# Fitting a Nanobody to a Mixed Surface on a Clostridial Esterase

A surface that mixes hydrocarbon with charge poses two problems for a binder. Nonpolar side chains must be covered closely enough to exclude water, while any polar group buried along with them needs a new hydrogen-bonding partner. The site considered here, on a GDSL-type esterase/lipase family protein from Clostridium ljungdahlii, was such a surface, assembled from helices, a short strand and loops. The binder was a nanobody, a single antibody domain with three variable loops (CDR1 to CDR3). All structures and binding outcomes below were computed, and none was measured experimentally.

Target sequence: MFRDSLTDIGQWNELLNNPYILNRGISGDNTSGALNRLSEVIKLKPRKIFIMIGINDIGKGLSTNEITKNYSKILGRIKKDLPNTIIYVESVLPINKDLFKTNTSEKQIIDLNISLNKLCKSLSVQYIDLYHLFTLPNENKLSYKYTVSGLHINGDGYRVWRDALKPYLQ

Starting nanobody: QVQLQESGGGLVQPGGSLRLSCAASGDISGLTQSGWYRQSPGKQRELVATILSSGGTVHVYSVKGRFTISRENAKNAWYLQMNSLKPEDTGVYYCHAAQAGEPASWGQGTQVTVSS

In silico complex, binder last:
Amino acid sequence: MFRDSLTDIGQWNELLNNPYILNRGISGDNTSGALNRLSEVIKLKPRKIFIMIGINDIGKGLSTNEITKNYSKILGRIKKDLPNTIIYVESVLPINKDLFKTNTSEKQIIDLNISLNKLCKSLSVQYIDLYHLFTLPNENKLSYKYTVSGLHINGDGYRVWRDALKPYLQ
Amino acid sequence: QVQLQESGGGLVQPGGSLRLSCAASGDISGLTQSGWYRQSPGKQRELVATILSSGGTVHVYSVKGRFTISRENAKNAWYLQMNSLKPEDTGVYYCHAAQAGEPASWGQGTQVTVSS
């Protein structure tokens, strides 16, 4: 899984060449699951935390407001318990509904990303716009170049992702 | 919505340089991306380089080390310095502006032709 799942630590360490990055996701993870497991992340005292979750929340029917409230709890807890940790929120990636059959709409993803950008500004948390790196020009659709399934990112997509994160790694 | 206008394209020999400019009609401080795409003959429009809101830059592999993107907030503009140009860099270059939740804004495009 590339979206809301644990990325293989070996893969990200190799791609980013940075041993201080901890990627803590679980396949099918959502904001409630992340909140429940946050104590485990906090115990590791990471210097930087990168967060991308929300597509599974949308799929479970949570509204933008509900997901944003959960994000606020997660970010607030990290800021309180880890005041020296730099937090980066990555936008939820687009999907390609030509390839991926789902009731999730492109608008739900867009609305969530608006809300996350606003929340990050209000909390002085950095927001990384990955969404527009992966869309087709003039569309809100995940580019066929970066996916076979319409949801999961392929190797070319991972390289774009890696390059977008590099400025924030050291 | 922000209106975008490219300039600086043209005909250049292999190994040459060009600097593209993108002028925006308004304040660019809220953009989450300020970038450049290109459309080569017979291909789809693709990302070349972009600047993220936190200042990080992304360049696609084929242009790394040769192209440099920069931005001047005071002038509502960003630029693409293209060095060591190759024939495969030929195409129409579009400036691109994105903001979370908004449709992207595009310029009209400027032609870059690398030919001996």

Residues are numbered sequentially along each chain, without an antibody numbering scheme.

In the starting model, Thr32 and Gln33 of CDR1 hydrogen-bonded to target Asp129. In CDR2, Leu52 and Ser54 met target Tyr168, and Val58 lay against target Asp163 and Ala164. CDR3 placed Ala98 by target His132 and Ala100 by target Asn117. From the framework, Lys64 formed a salt bridge with target Asp163, and Arg45 and Trp106 reached target Pro137. Each variant was built from the current lead, initially this design, and compared with it.

## 1. T57K

With T57K, the binder was expected to bind about as tightly as the current lead. Thr57 in CDR2 had only grazed target Asp163 and Pro167, and lysine kept just the slight contact with Pro167. Its positive charge formed no salt bridge, which suggested a peripheral position. The substitution was not retained.

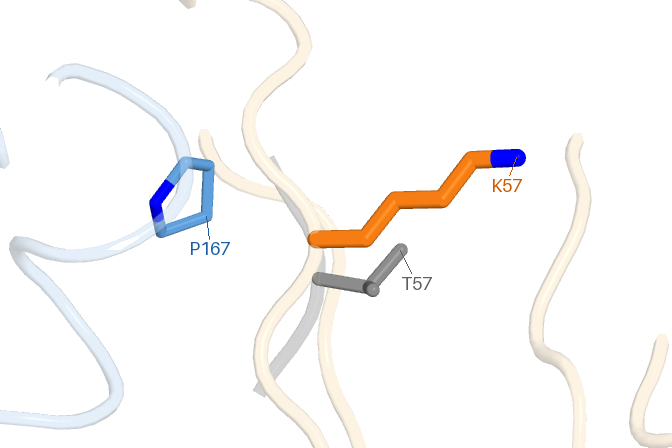
T57K beside target Pro167, with the old side chain in gray, the new one in orange and target residues in blue. Only one of the repeated predictions is pictured each time, with dashes for its possible hydrogen bonds; the text counts only contacts that most of the models share.

## 2. T32K and G101E

When T32K with G101E was set against the current lead, predicted binding favored the lead by a wide margin. Thr32 had hydrogen-bonded to target Asp129, and Gly101 in CDR3 had skimmed target Ile110 and Ile114. No reliable bound arrangement emerged for the variant. Lysine may have been too long to replace the threonine, despite a charge complementary to aspartate, and glutamate is a poor neighbor for isoleucines. Either could have been responsible, and both were discarded.

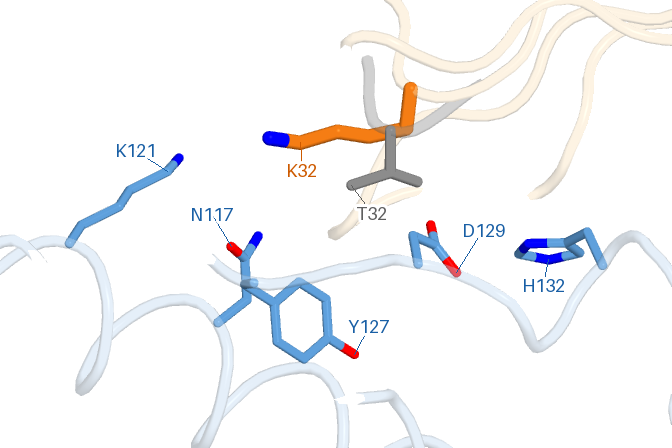
T32K with target Asn117, Lys121, Tyr127, Asp129 and His132.

## 3. G101M

Consider G101M, which sharply worsened predicted binding. Methionine is flexible and nonpolar, so in principle it suited target Ile110 and Ile114, yet the variant could not be placed on the target with confidence. Glycine has no side chain and adopts backbone angles that other residues resist. The loop may have needed that freedom, or there may have been no room. Gly101 stayed.

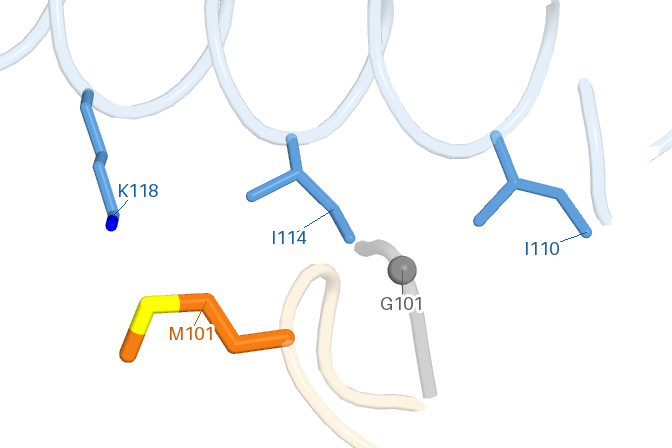
G101M near target Ile110, Ile114 and Lys118.

## 4. G101Y

After G101Y, the binder was predicted to bind far more loosely. An aromatic ring might have enlarged the glycine's faint contact with target Ile110 and Ile114, but again no dependable complex was obtained. Similar results with a flexible chain and a rigid ring pointed to a restriction on size or backbone shape. The current lead was unchanged.

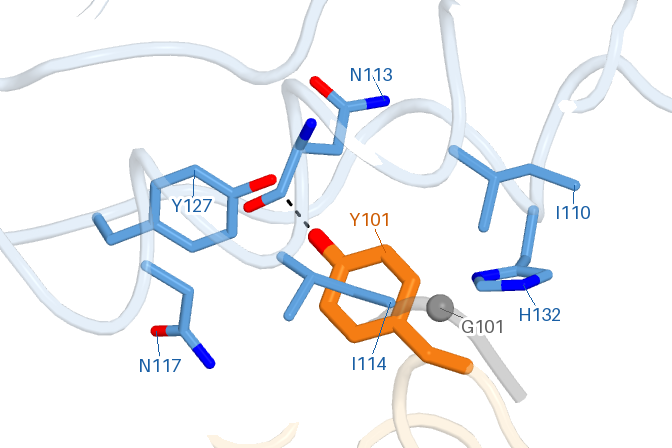
G101Y with target Ile110, Asn113, Ile114, Asn117, Tyr127 and His132.

## 5. Q33Y

With Q33Y, the binder was expected to bind less tightly. Gln33 had hydrogen-bonded to the backbone of target Asp129 and rested against that residue, His132 and Leu133. Tyrosine preserved these contacts and added hydrogen bonds to the Asp129 side chain and the backbone of target Tyr131 and His132.

Elsewhere, however, binder Thr32 lost its hydrogen bond to Asp129, and binder Leu52 exchanged target Tyr168 for Ala164. The bulky ring had probably made its own contacts at its neighbors' expense, and it was not adopted.

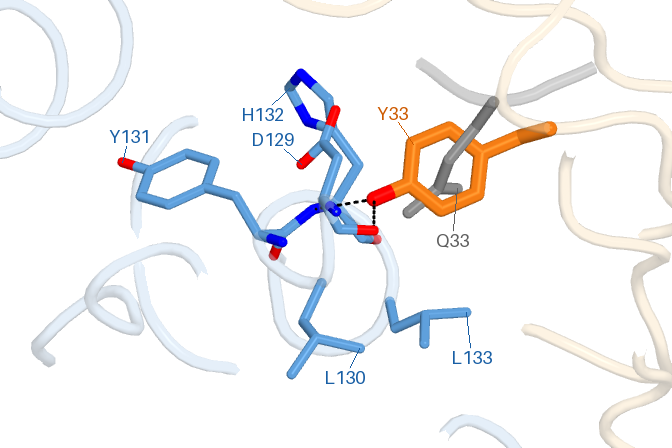
Q33Y beside the target segment from Asp129 to Leu133.

## 6. V58I and G101R

Between the variant carrying V58I and G101R and the current lead, the predicted advantage lay heavily with the lead. Val58 had sat against target Asp163 and Ala164, and isoleucine added only a methylene group. Arginine put a long, charged chain where glycine had bordered the target isoleucines. The variant yielded no trustworthy complex. The earlier substitutions at position 101 made arginine the likelier cause, leaving the effect of Ile58 unknown. Neither was kept.

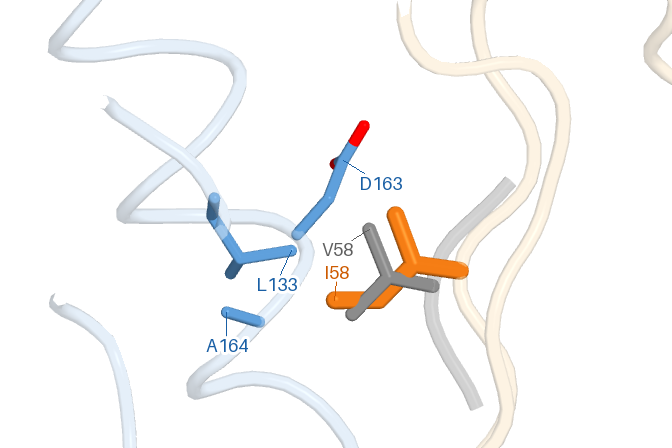
V58I near target Leu133, Asp163 and Ala164.

## 7. S54W and A98N

Consider S54W with A98N, a pair that greatly weakened predicted binding. Ser54 had touched and hydrogen-bonded to target Tyr168, while Ala98 had lain against target His132. Tryptophan replaced the small hydroxyl with a large ring system, and asparagine put a polar amide in place of a methyl group. Crowding was plausible at either position, but without a credible bound structure the cause remained open. Both were dropped.

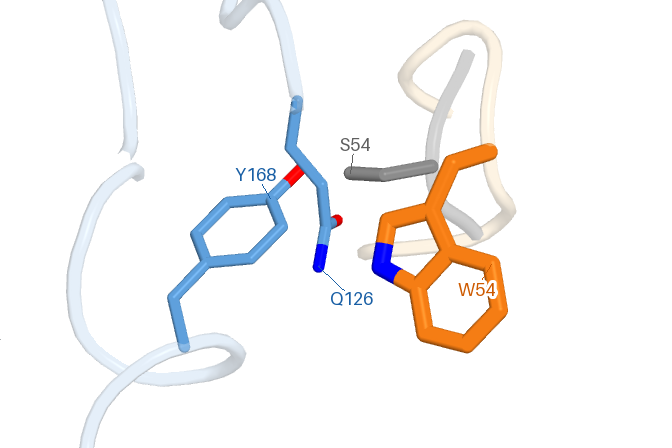
S54W near target Gln126 and Tyr168, with the variant laid onto the earlier design's pose.

## 8. A100M and G101F

After A100M and G101F, the modelled binding was much looser. These substitutions enlarged adjacent CDR3 residues that had faced one target helix, Ala100 at Asn117 and Gly101 at Ile110 and Ile114. No convincing placement was found. Because bulk at position 101 had already been damaging alone, the result said little about Met100. The starting design remained the current lead.

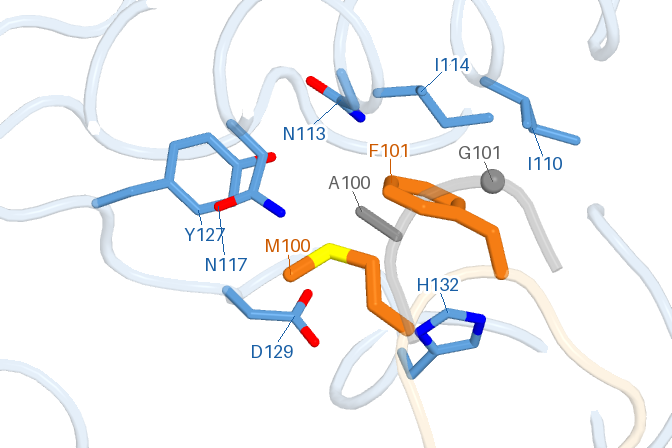
A100M and G101F with target Ile110, Asn113, Ile114, Asn117, Tyr127, Asp129 and His132.

## 9. A100V

With A100V, the binder was expected to bind more tightly. Alanine had contacted only target Asn117, whereas valine also reached Ile114, Tyr127 and Asp129. Its compact branch apparently filled space between helix and strand, where the isoleucine and tyrosine offered nonpolar surface.

Binder Leu52 also gained contact with target Ala164, and the backbone of binder Glu102 hydrogen-bonded to target His132, although binder Gln33 no longer pressed against Asp129. This variant became the current lead.

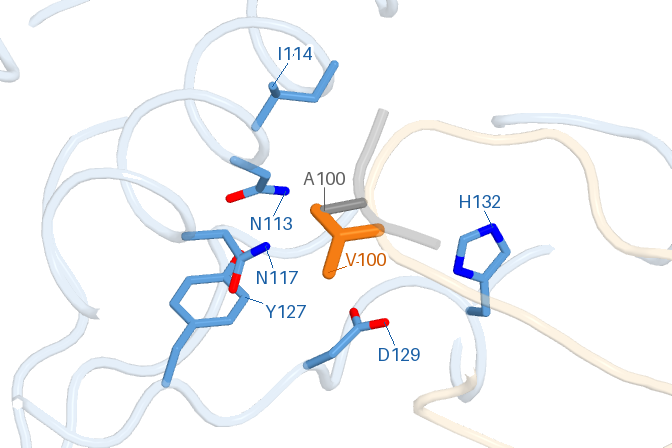
A100V among target Asn113, Ile114, Asn117, Tyr127, Asp129 and His132.

## 10. Q33N and A98G

Comparing Q33N plus A98G with the current lead, the prediction favored the variant. Gln33 had by then been resting on target Leu133. Asparagine, shorter by one methylene, instead hydrogen-bonded to both the side chain and the backbone of target Asp129, as suits an amide that can donate and accept. Gly98 gave up alanine's contact with target His132 and only brushed that residue and Asp129.

Binder His96 gained a hydrogen bond to the His132 backbone, binder Tyr37 moved its bond from that backbone to the Leu133 backbone, and binder Gln44 reached target Lys145. Binder Val100 lost contact with Tyr127 and Asp129. The smaller residues may have let the surfaces settle together better, though their contributions could not be separated. Both were carried forward.

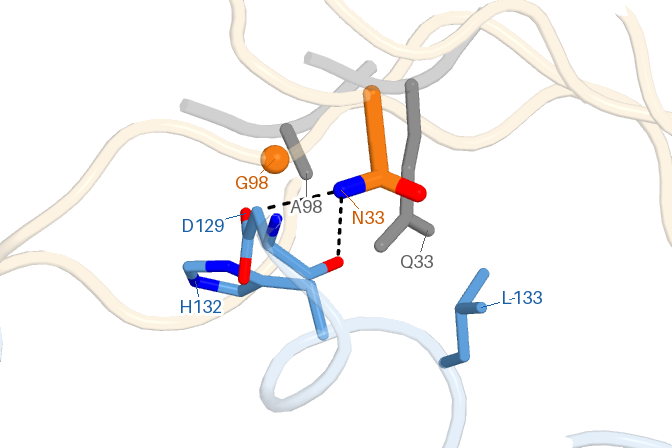
Q33N and A98G beside target Asp129, His132 and Leu133.

## 11. G56A

Consider G56A, which left predicted binding essentially unchanged. Gly56 in CDR2 had made only glancing contact with target Pro167 and Tyr168, and the alanine methyl group settled against both rings. The contacts did not explain why this apparently good match brought no benefit. The current lead kept its glycine.

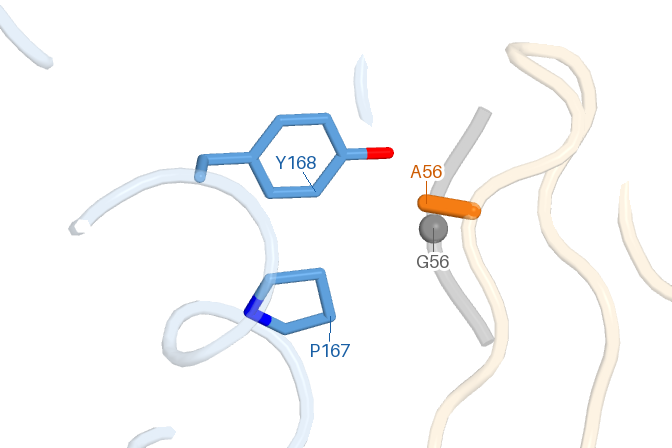
G56A against target Pro167 and Tyr168.

## 12. G98S and G101S

After G98S and G101S, the binder was predicted to hold the target far more loosely. Ser98 made fuller contact with target His132 than glycine had, while Ser101 grazed Ile114 and no longer Ile110. Binder Thr50 gained contact with target Leu133, but the backbone hydrogen bonds made by binder Tyr37 and His96 disappeared, as did the contact between binder Gln44 and target Lys145. Even small side chains apparently disturbed the seating of CDR3, although neither serine could be blamed individually. Both glycines were retained.

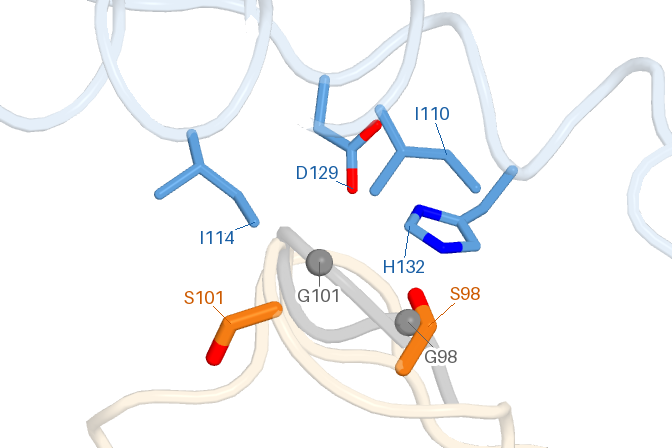
G98S and G101S with target Ile110, Ile114, Asp129 and His132.

## 13. G56A and P103L

With G56A and P103L together, the expected binding was about that of the current lead. Ala56 again met target Pro167 and Tyr168. In CDR3, Pro103 had been in slight contact with target His132 and Asn140, and leucine lay against Glu139 and Asn140. A nonpolar side chain probably had little to gain from these polar loop residues. Neither substitution was kept.

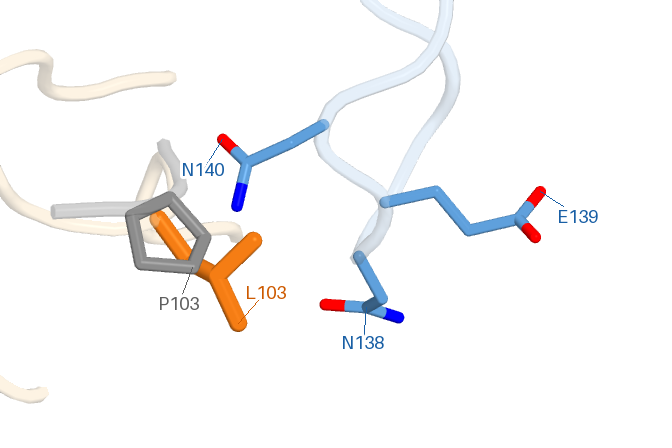
P103L beside target Asn138, Glu139 and Asn140.

## 14. L52F and T57K

When L52F with T57K was weighed against the current lead, the predicted advantage went to the variant. Leu52 had contacted only target Tyr168, whereas phenylalanine also spanned Ile128, Asp129, Leu133 and Ala164. This largely nonpolar patch suited a broad aromatic ring. Lys57, like threonine, merely grazed target Pro167.

Binder Ser54 gained contact with target Gln126, Val100 regained Tyr127, and Pro103 met Asn138. Meanwhile binder Tyr37, Gln44 and Arg45 lost their interactions with target Leu133, Lys145 and Pro137, respectively. Phenylalanine was the likelier source of the gain, since T57K alone had been neutral, albeit in the starting design. Both entered the current lead.

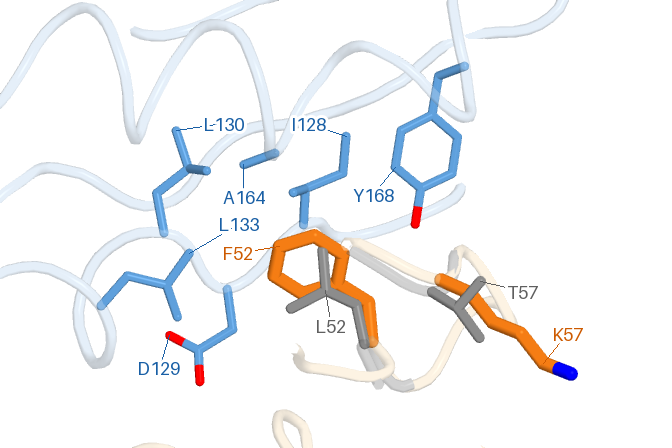
L52F and T57K with target Ile128, Asp129, Leu130, Leu133, Ala164 and Tyr168.

## 15. F52L and P103E

Consider F52L with P103E, which markedly reduced predicted binding. Restoring leucine shrank the contacts of position 52 to target Tyr168 alone. Glu103 lost proline's close contact with target Asn138 and hovered at the edge of Asn138, Glu139 and Asn140, where like charges may have been unfavorable. Binder Ser53 gained a hydrogen bond to the backbone of target Tyr127, evidently without compensating. The result was consistent with an important role for Phe52, but the glutamate could also have contributed. The variant was discarded.

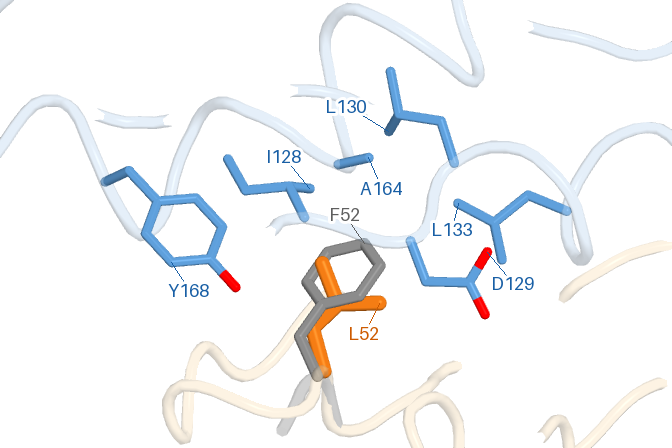
F52L with target Ile128, Asp129, Leu130, Leu133, Ala164 and Tyr168.

## The final design

The best design was variant 14, which carried Q33N, L52F, T57K, A98G and A100V. It was predicted to bind far better than the starting nanobody, and its interface was modelled with confidence.

Final nanobody: QVQLQESGGGLVQPGGSLRLSCAASGDISGLTNSGWYRQSPGKQRELVATIFSSGGKVHVYSVKGRFTISRENAKNAWYLQMNSLKPEDTGVYYCHAGQVGEPASWGQGTQVTVSS

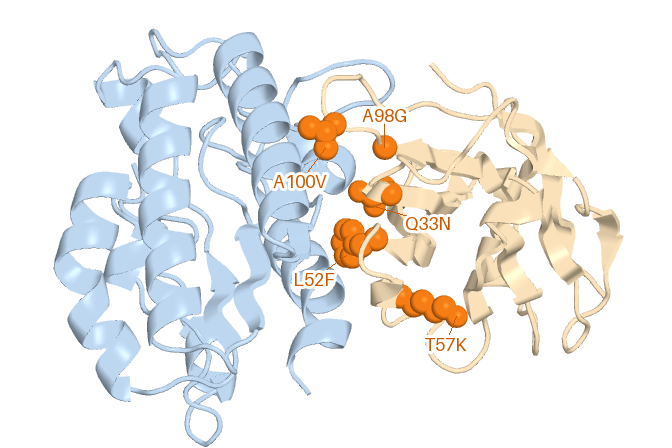
The final complex, with the target in pale blue, the binder in pale orange and side chains that differ from the start as orange spheres.

## What the predictions favor at this site

The predictions favored compact polar partners for target Asp129, supplied by binder Thr32 and Asn33. Target His132 was held by hydrogen bonds from CDR3, through His96 and the backbone of Gln99 and Glu102. Nonpolar coverage came from an aromatic ring at binder position 52, spanning target Ile128, Leu133, Ala164 and Tyr168, and from a small branched residue at position 100, against target Ile114 and Tyr127. Binder Ser54 hydrogen-bonded to Tyr168, while Val58 and Trp106 covered target Pro167 and Pro137, respectively.

The clearest change to avoid was replacing binder Gly101, since every variant that did so had much weaker predicted binding. Tyrosine at position 33 was also disfavored. Glycine appeared preferable at position 98, although that position was never varied alone, and a negative charge at position 103 remained suspect. Ala56, Lys57 and Leu103 offered no evident gain. Added bulk was favored where it bridged nonpolar target residues, and additional contacts alone did not guarantee tighter predicted binding.